# Side-chain recognition of a GntR-type helix-turn-helix protein by a minibinder

The target was an HTH gntR-type domain-containing protein from Bacteroidota.

Target sequence: MDFKTNKPIYQQIVDFCFSKILTHEWTADERIVSVRELSTQLAVNSRTVLKAYEYLQAEDIIYPERGMGFYLSKDAMKKVMKIQKKEFFENQLADLFNIMDLLGISMDEITERYNKLKNSSS

Starting binder sequence: SRDEEALALFEELLKEGDNAMRAFRLLEDAIDQNNVELAERMIELFEQYQGDSENYEDAKHIFEEYLEERAAQ

Co-folded model of the target and the binder:
């Protein structure tokens, strides 16, 4: 029997970093928080933070500078958007459809609720 | 030896400057093997080549966490 597992801690740290990028709290070509600093801030082991930064560097979202730490890539926002859209369509939406089937929620009801939100005053 | 080969690669990575993640990987491999002497020598090399850097401070912090965990069991 296969159980749905919780997201690994390093992936949760990656999601935290994605949030900082998407909200513009981290700025392209500026230094991001160090491994040590983030480890302290999140109360997680620094090797777990390093694993998250390894992922971010492999995706070219961050880059190292000798002696200066890690910096946010110019294309980071574009890359994060692409990753997050892929995750949304391949996993989150699939999970949503399964829950909708269990609860008997139709796409018509979803569309109606979405349209009500769009019709609210700005 | 394998340790001396790892140290030679580690030293070369430190000279290149944009290989911090690969250097951290070698340090972590030494830690995962519980090779305290190799990890300590890597920290000494890091200090020698990049002792004023944030990357050295991160490496030193990683090693200190390892030593604390090791002592606590």
């Amino acid at each position: 029997m296969d159980f749905k597992t919780n997201k690994p801690i390093y992936q949760q740290i990656v999601d935290f970093c994605f949030s900082k990028i998407l909200t513009h709290e981290w700025t392209a070509d500026e230094r991001i928080v160090s491994v040590r600093e983030l480890s302290t801030q999140l109360a997680v082991n620094s090797r777990t933070v390093l694993k998250a930064y390894e992922y971010l560097q492999a995706e070219d979202i961050i880059y190292p500078e000798r002696g200066m730490g890690f910096y946010l890539s110019k294309d980071a926002m574009k890359k994060v958007m692409k990753i997050q859209k892929k995750e949304f369509f391949e996993n989150q939406l699939a999970d949503l459809f399964n829950i909708m089937d269990l609860l008997g929620i139709s796409m018509d009801e979803i569309t109606e609720r979405y349209n009500k939100l769009k019709n609210s005053s700005s | 030896s394998r340790d001396e080969e790892a140290l030679a690669l580690f030293e070369e990575l430190l000279k290149e400057g944009d290989n911090a993640m690969r250097a951290f990987r070698l340090l972590e491999d030494a830690i995962d093997q519980n090779n305290v002497e190799l990890a300590e020598r890597m920290i000494e090399l890091f200090e020698q080549y990049q002792g004023d850097s944030e990357n050295y401070e991160d490496a030193k912090h990683i090693f200190e966490e390892y030593l604390e965990e090791r002592a606590a069991q």

Every structure and binding outcome described here came from prediction, and none from measurement.

## The binder's helices and neighboring loops

Due to R25K/Q50D/H61F/I62N, the predicted interaction was undermined relative to the starting design, the current lead. The binder's Arg25 had formed a salt bridge with the target's Glu54, while His61 and Ile62 had rested on the target's Arg36 and Arg47, respectively. Gln50 had been peripheral. The variant could not be placed reliably, so the loss could not be traced to any one substitution.

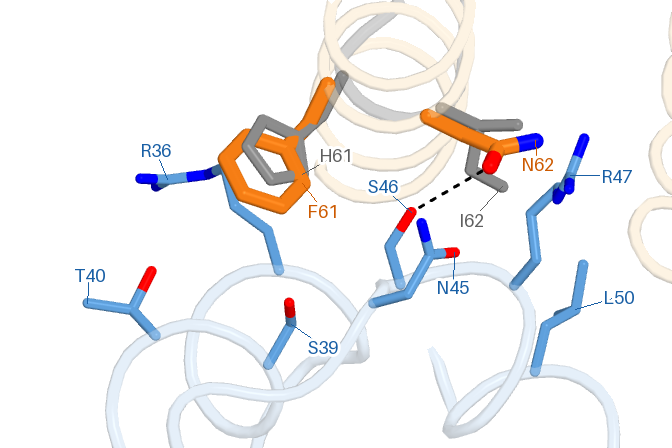
I62N and H61F are shown near the target's Arg36, Ser46 and Arg47, with old side chains in gray, new ones in orange and target residues in blue. The close-ups each come from a single predicted structure, whose polar contacts are dashed; some don't hold up in repeat predictions, and the text doesn't count them.

For the M21D/H61Q variant, predicted binding deteriorated sharply, and no dependable pose emerged. The binder's Met21 had lain against the target's Leu50, Tyr53, Glu54 and Phe70. Aspartate would bring a charge to this largely nonpolar patch, close to another acid. That was a plausible cause, although His61 was removed from the target's Arg36 at the same time.

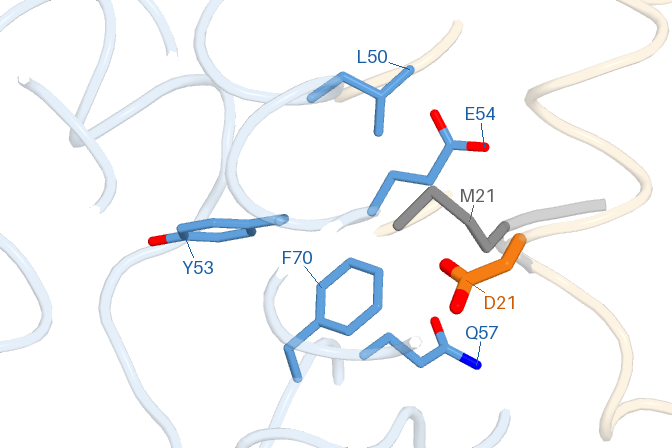
M21D, laid onto the earlier design's pose, is shown with the target's Leu50, Tyr53, Glu54 and Phe70.

With G17Y engineered into the binder, the target was predicted to find it an essentially unchanged partner. Tyrosine packed against the target's Arg66 and Gly67, where glycine had only grazed Arg66. Elsewhere, the binder's Glu54 traded the target's Ser34 for Met68, and its Phe24 left the target's Phe70. Gains and losses may have cancelled, and the substitution was not kept.

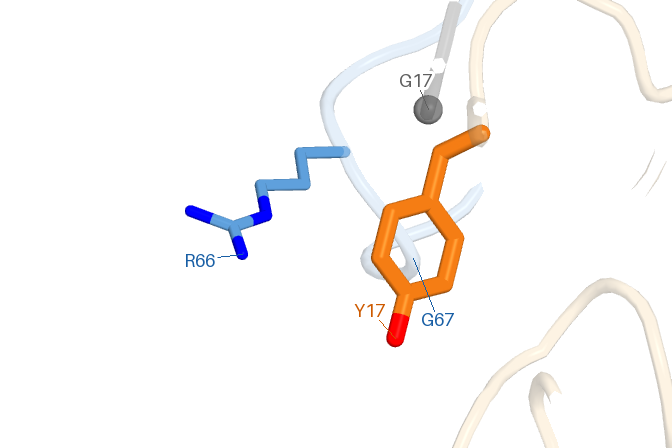
G17Y is shown beside the target's Arg66 and Gly67.

## Side chains facing the target's Asn45, Ser46 and Arg47

The modelled interface after E28N/E57G/D58E/E65D was plausibly far less stable. The binder's Glu28 had paired with the target's Arg47, Asp58 had hydrogen-bonded to the backbone of Arg36, and Glu65 to Asn45 and Ser46. Even charge-preserving swaps alter the reach of such bonds, and glycine in place of the marginal Glu57 could loosen helix 4. With no trustworthy pose, these explanations could not be separated.

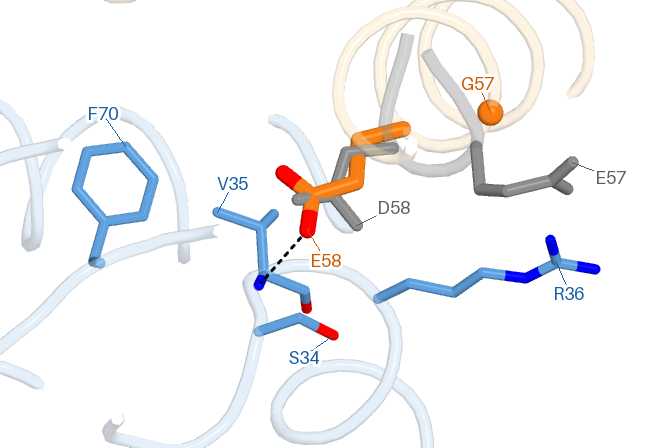
D58E and E57G are shown near the target's Ser34, Val35 and Arg36.

K15R/D18N/M21S/E28R was evaluated for its effect on predicted binding, and the call was strongly unfavorable. The binder's Lys15 and Asp18 had scarcely met the target. Serine, however, would leave much of Met21's patch uncovered, and Arg28 would confront the target's Arg47 with a like charge. Either could explain why the binding mode became uncertain.

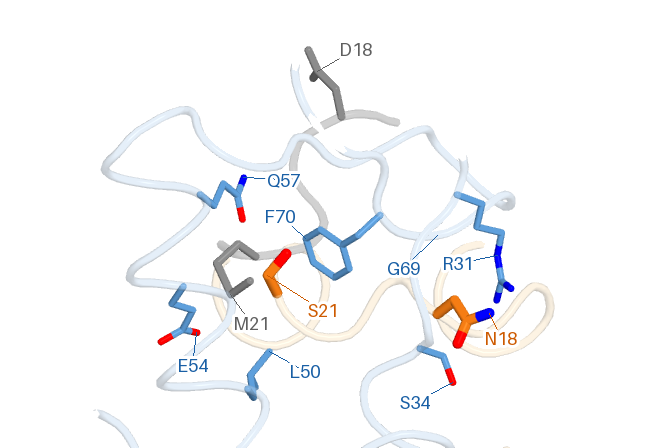
M21S and D18N are shown with the target's Leu50, Glu54, Gln57 and Phe70.

E65K was likely a setback for modelled binding, and the starting design remained the current lead. The binder's Glu65 had hydrogen-bonded to the target's Asn45 and to both the side chain and backbone of Ser46. Lysine cannot accept hydrogen bonds through its charged tip and would add positive charge near the target's Arg47. This probably explained why a single substitution left the complex without a well-defined pose.

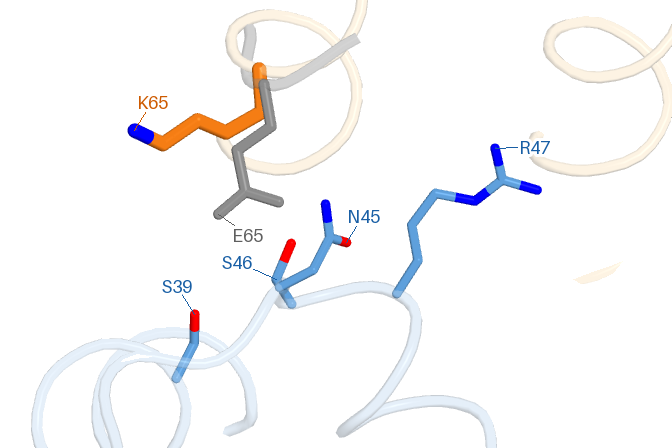
E65K is shown facing the target's Asn45, Ser46 and Arg47.

## The surface spanning the target's Arg36 and Leu50

Due to D32E/Q48K/E57K/H61F, the predicted interaction was greatly reinforced, and this variant became the current lead. The binder's Phe61 covered the target's Ser46 as well as Arg36, and Lys57 packed on Arg36 despite their like charges. Lys48 made no lasting contact. Position 32 lost its salt bridge to the target's Arg47, but the binder's Glu69 gained one, and Ile31 settled against the same arginine. Broader packing may have helped, though no substitution could be credited alone, and H61F had also appeared in an unfavorable combination.

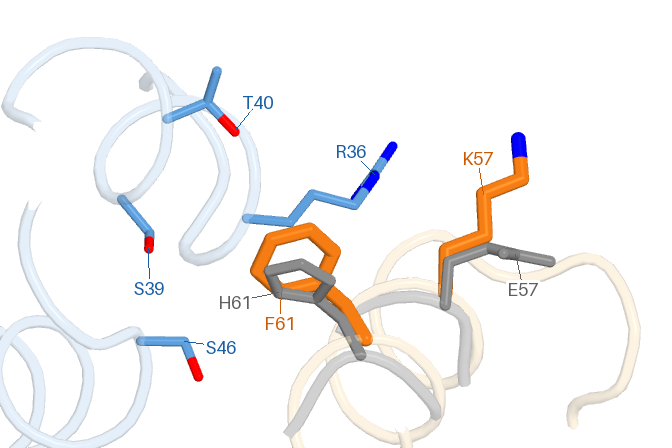
H61F and E57K are shown with the target's Arg36, Ser39, Thr40 and Ser46.

For the F24Q/R25Y variant, predicted binding deteriorated greatly. The binder's Gln24 still met the target's Leu50 but lost the contact that phenylalanine had made with Phe70. Tyr25 gave up the salt bridge to the target's Glu54 and merely brushed Leu50. A new contact between the binder's Met21 and the target's Gln57 apparently could not offset losing both nonpolar surface and an ion pair.

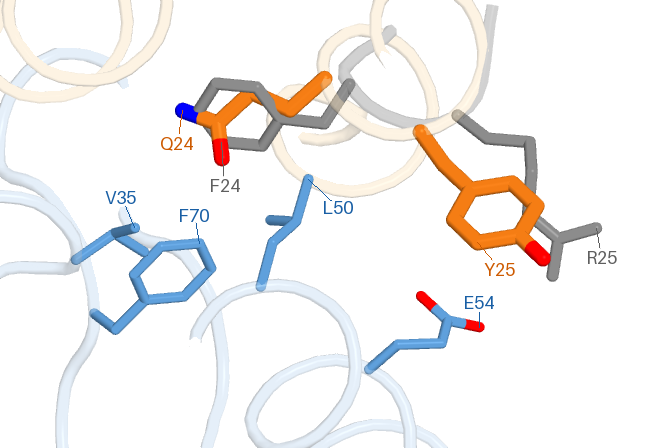
F24Q and R25Y are shown near the target's Leu50, Glu54 and Phe70.

With I62M built into the current lead, the target was expected to find it much the same partner. Methionine lay against the target's Arg47 as isoleucine had, and either nonpolar chain seemed able to cover the arginine's hydrocarbon stem. The current lead kept isoleucine.

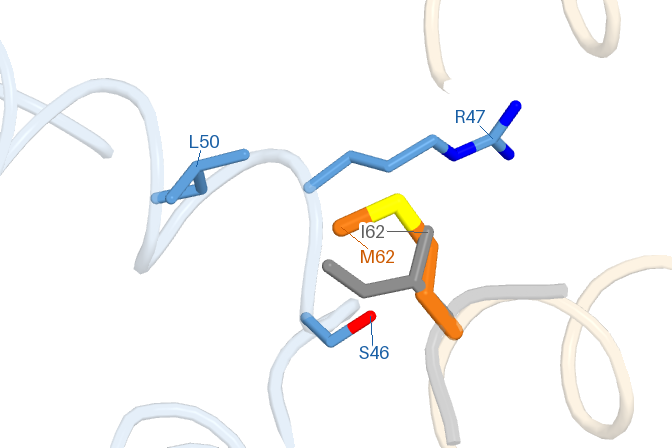
I62M is shown with the target's Ser46, Arg47 and Leu50.

The computed interface after L14F/G17N/R25K/E65A was plausibly less stable. The binder's Ala65 lost the hydrogen bonds to the target's Asn45 and Ser46, and Lys25 did not maintain the salt bridge to the target's Glu54. Position 14 lost a backbone hydrogen bond to the target's Arg66, which Asn17 only skimmed. The binder's Asp18 gained packing on Pro64 of the target, but the polar losses presumably outweighed it.

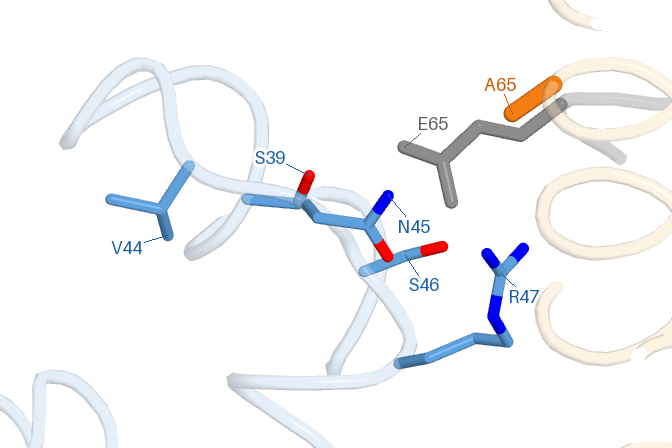
E65A is shown beside the target's Asn45, Ser46 and Arg47.

F24L/I62M was evaluated for its effect on modelled binding, and the call was favorable, making it the current lead. The binder's Leu24 preserved the contacts with the target's Leu50 and Phe70, and Met62 now reached Leu50 as well as Arg47. The binder's Glu32 formed a salt bridge with Arg47, although its Glu65 lost the hydrogen bond to Asn45. Because I62M alone had been neutral, the gain probably came from leucine or from the pair fitting together around Leu50.

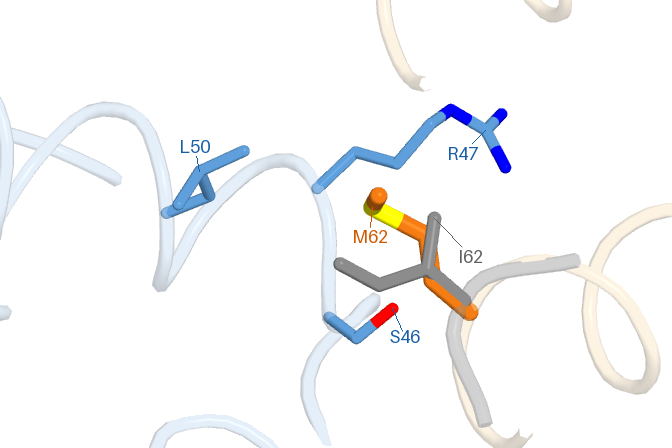
I62M is shown against the target's Ser46, Arg47 and Leu50.

L14R/M21H/E32P/E54K was likely a major setback for predicted binding, and it gave no credible pose. The binder's Glu54 had formed salt bridges with the target's Arg31 and Arg36, which lysine would repel. Histidine would make position 21 more polar, and proline would remove the Glu32 bridge to the target's Arg47 while straining helix 2. Leu14 had contributed little direct contact. Any of the larger disruptions might have sufficed.

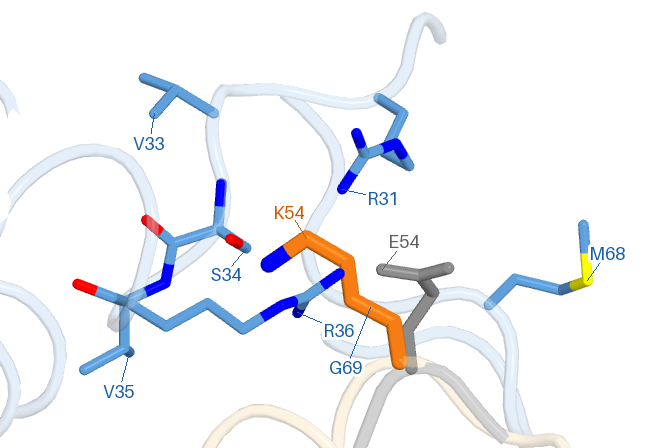
E54K, superposed on the earlier design's pose, is shown with the target's Arg31, Arg36 and Met68.

Due to K57E, the predicted interaction was severely undermined. Charge alone would have suggested the opposite, since glutamate relieved a like-charge pairing with the target's Arg36 and still packed on it. The binder's Glu65 regained its bond to the target's Asn45, but Glu32 and Met62 both lost contact with Arg47. The local contacts did not explain so large a drop, and lysine may have helped position the binder as a whole.

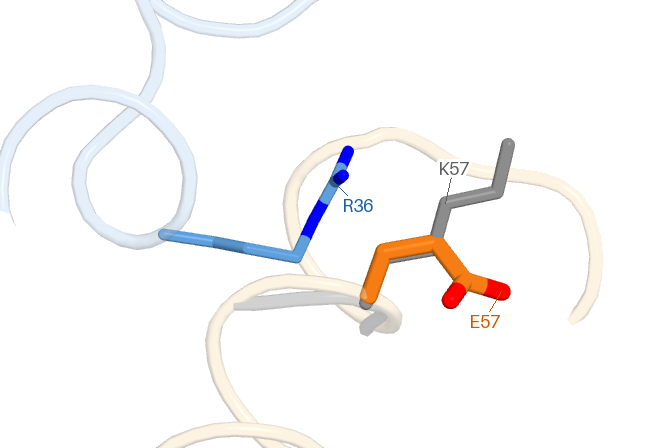
K57E is shown next to the target's Arg36.

## The target's Pro64–Phe70 segment and its surroundings

For the N55F variant, predicted binding improved, and it became the current lead. The binder's Asn55 had only skirted the target's Gly67 and Gly69, whereas phenylalanine packed on both and on Pro64 and Phe70. Glycines leave the backbone exposed, which probably gave the ring a flat surface to lie on. The binder's Glu54 also gained a backbone hydrogen bond to the target's Arg36, while Ser53 left Gly67.

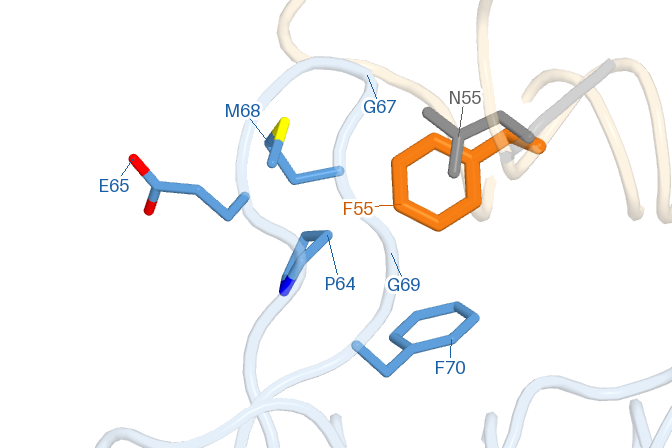
N55F is shown with the target's Pro64, Gly67, Gly69 and Phe70.

With E28Q/E54W/F55S/Y66S introduced, the target was predicted to find the binder a looser partner. The binder's Trp54 packed on the target's Arg31, Met68 and Gly69 but forfeited the salt bridges and backbone hydrogen bonds made at that position. Ser55 abandoned the ring's patch. Gln28 kept its packing on the target's Arg47 and Leu50, and position 66 had been marginal, so positions 54 and 55 were the likelier causes. The binder's Ile31 and Glu32 also disengaged from Arg47.

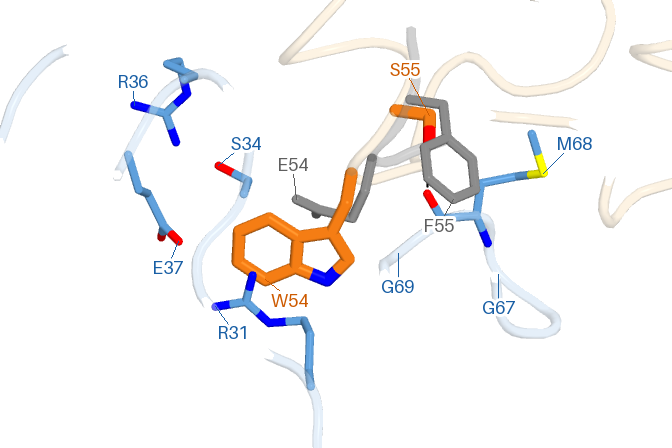
E54W and F55S are shown near the target's Arg31, Arg36, Met68 and Gly69.

The predicted interface after M21W/I31W/F61E/M62T was plausibly much less stable, with no reliable pose. Tryptophans may have crowded the sites where the binder's Met21 met the target's Leu50 and Phe70 and where Ile31 met Arg47. Glutamate and threonine would also reduce the nonpolar cover that Phe61 and Met62 had given the target's Arg36, Ser46, Arg47 and Leu50. Their separate effects remained unknown.

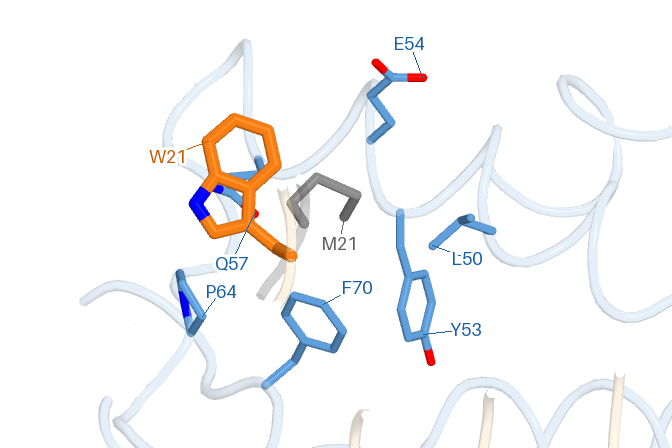
M21W, placed on the earlier design's pose, is shown with the target's Leu50, Tyr53, Glu54 and Phe70.

## The interface as a whole

The best design carried F24L/D32E/Q48K/N55F/E57K/H61F/I62M. It was predicted to bind far better than the starting design, with a confidently modelled interface.

Final binder sequence: SRDEEALALFEELLKEGDNAMRALRLLEDAIEQNNVELAERMIELFEKYQGDSEFYKDAKFMFEEYLEERAAQ

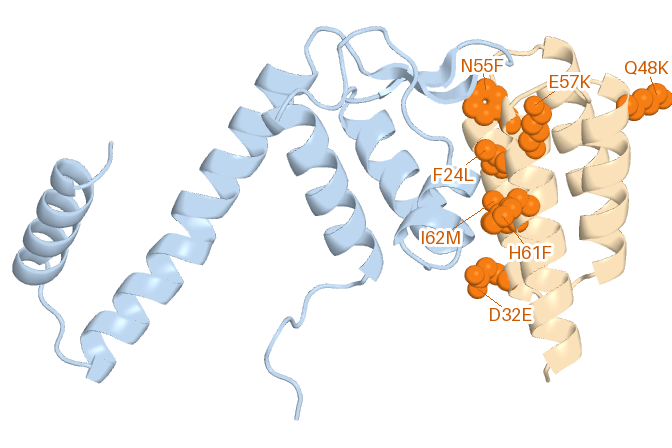
The whole final complex is shown with the target in pale blue, the binder in pale orange and the side chains that differ from the start as orange spheres.

The predictions favored nonpolar side chains of moderate size around the target's Leu50, supplied by the binder's Met21, Leu24 and Met62, with Ile31 on the neighboring Arg47. They favored aromatic rings on either side: Phe55 on the target's Pro64–Phe70 segment and, with less direct evidence, Phe61 over Arg36 and Ser46.

The favored polar pattern was mostly acidic. The binder's Glu54 paired with the target's Arg31 and Arg36, Asp58 with Arg36, and Glu32 and Glu69 with Arg47, while Glu65 hydrogen-bonded to Ser46. Among the basic residues, the binder's Arg25 paired with the target's Glu54, and lysine was strongly preferred to glutamate at position 57 despite the nearby Arg36.

The predictions argued against lysine at binder position 65 and against restoring glutamate at 57. On the weaker evidence of combined substitutions, they also disfavored polar or oversized residues at 21, a polar residue at 24, and giving up the charge pairs at 25 and 54. Added bulk at loop position 17 brought no predicted benefit.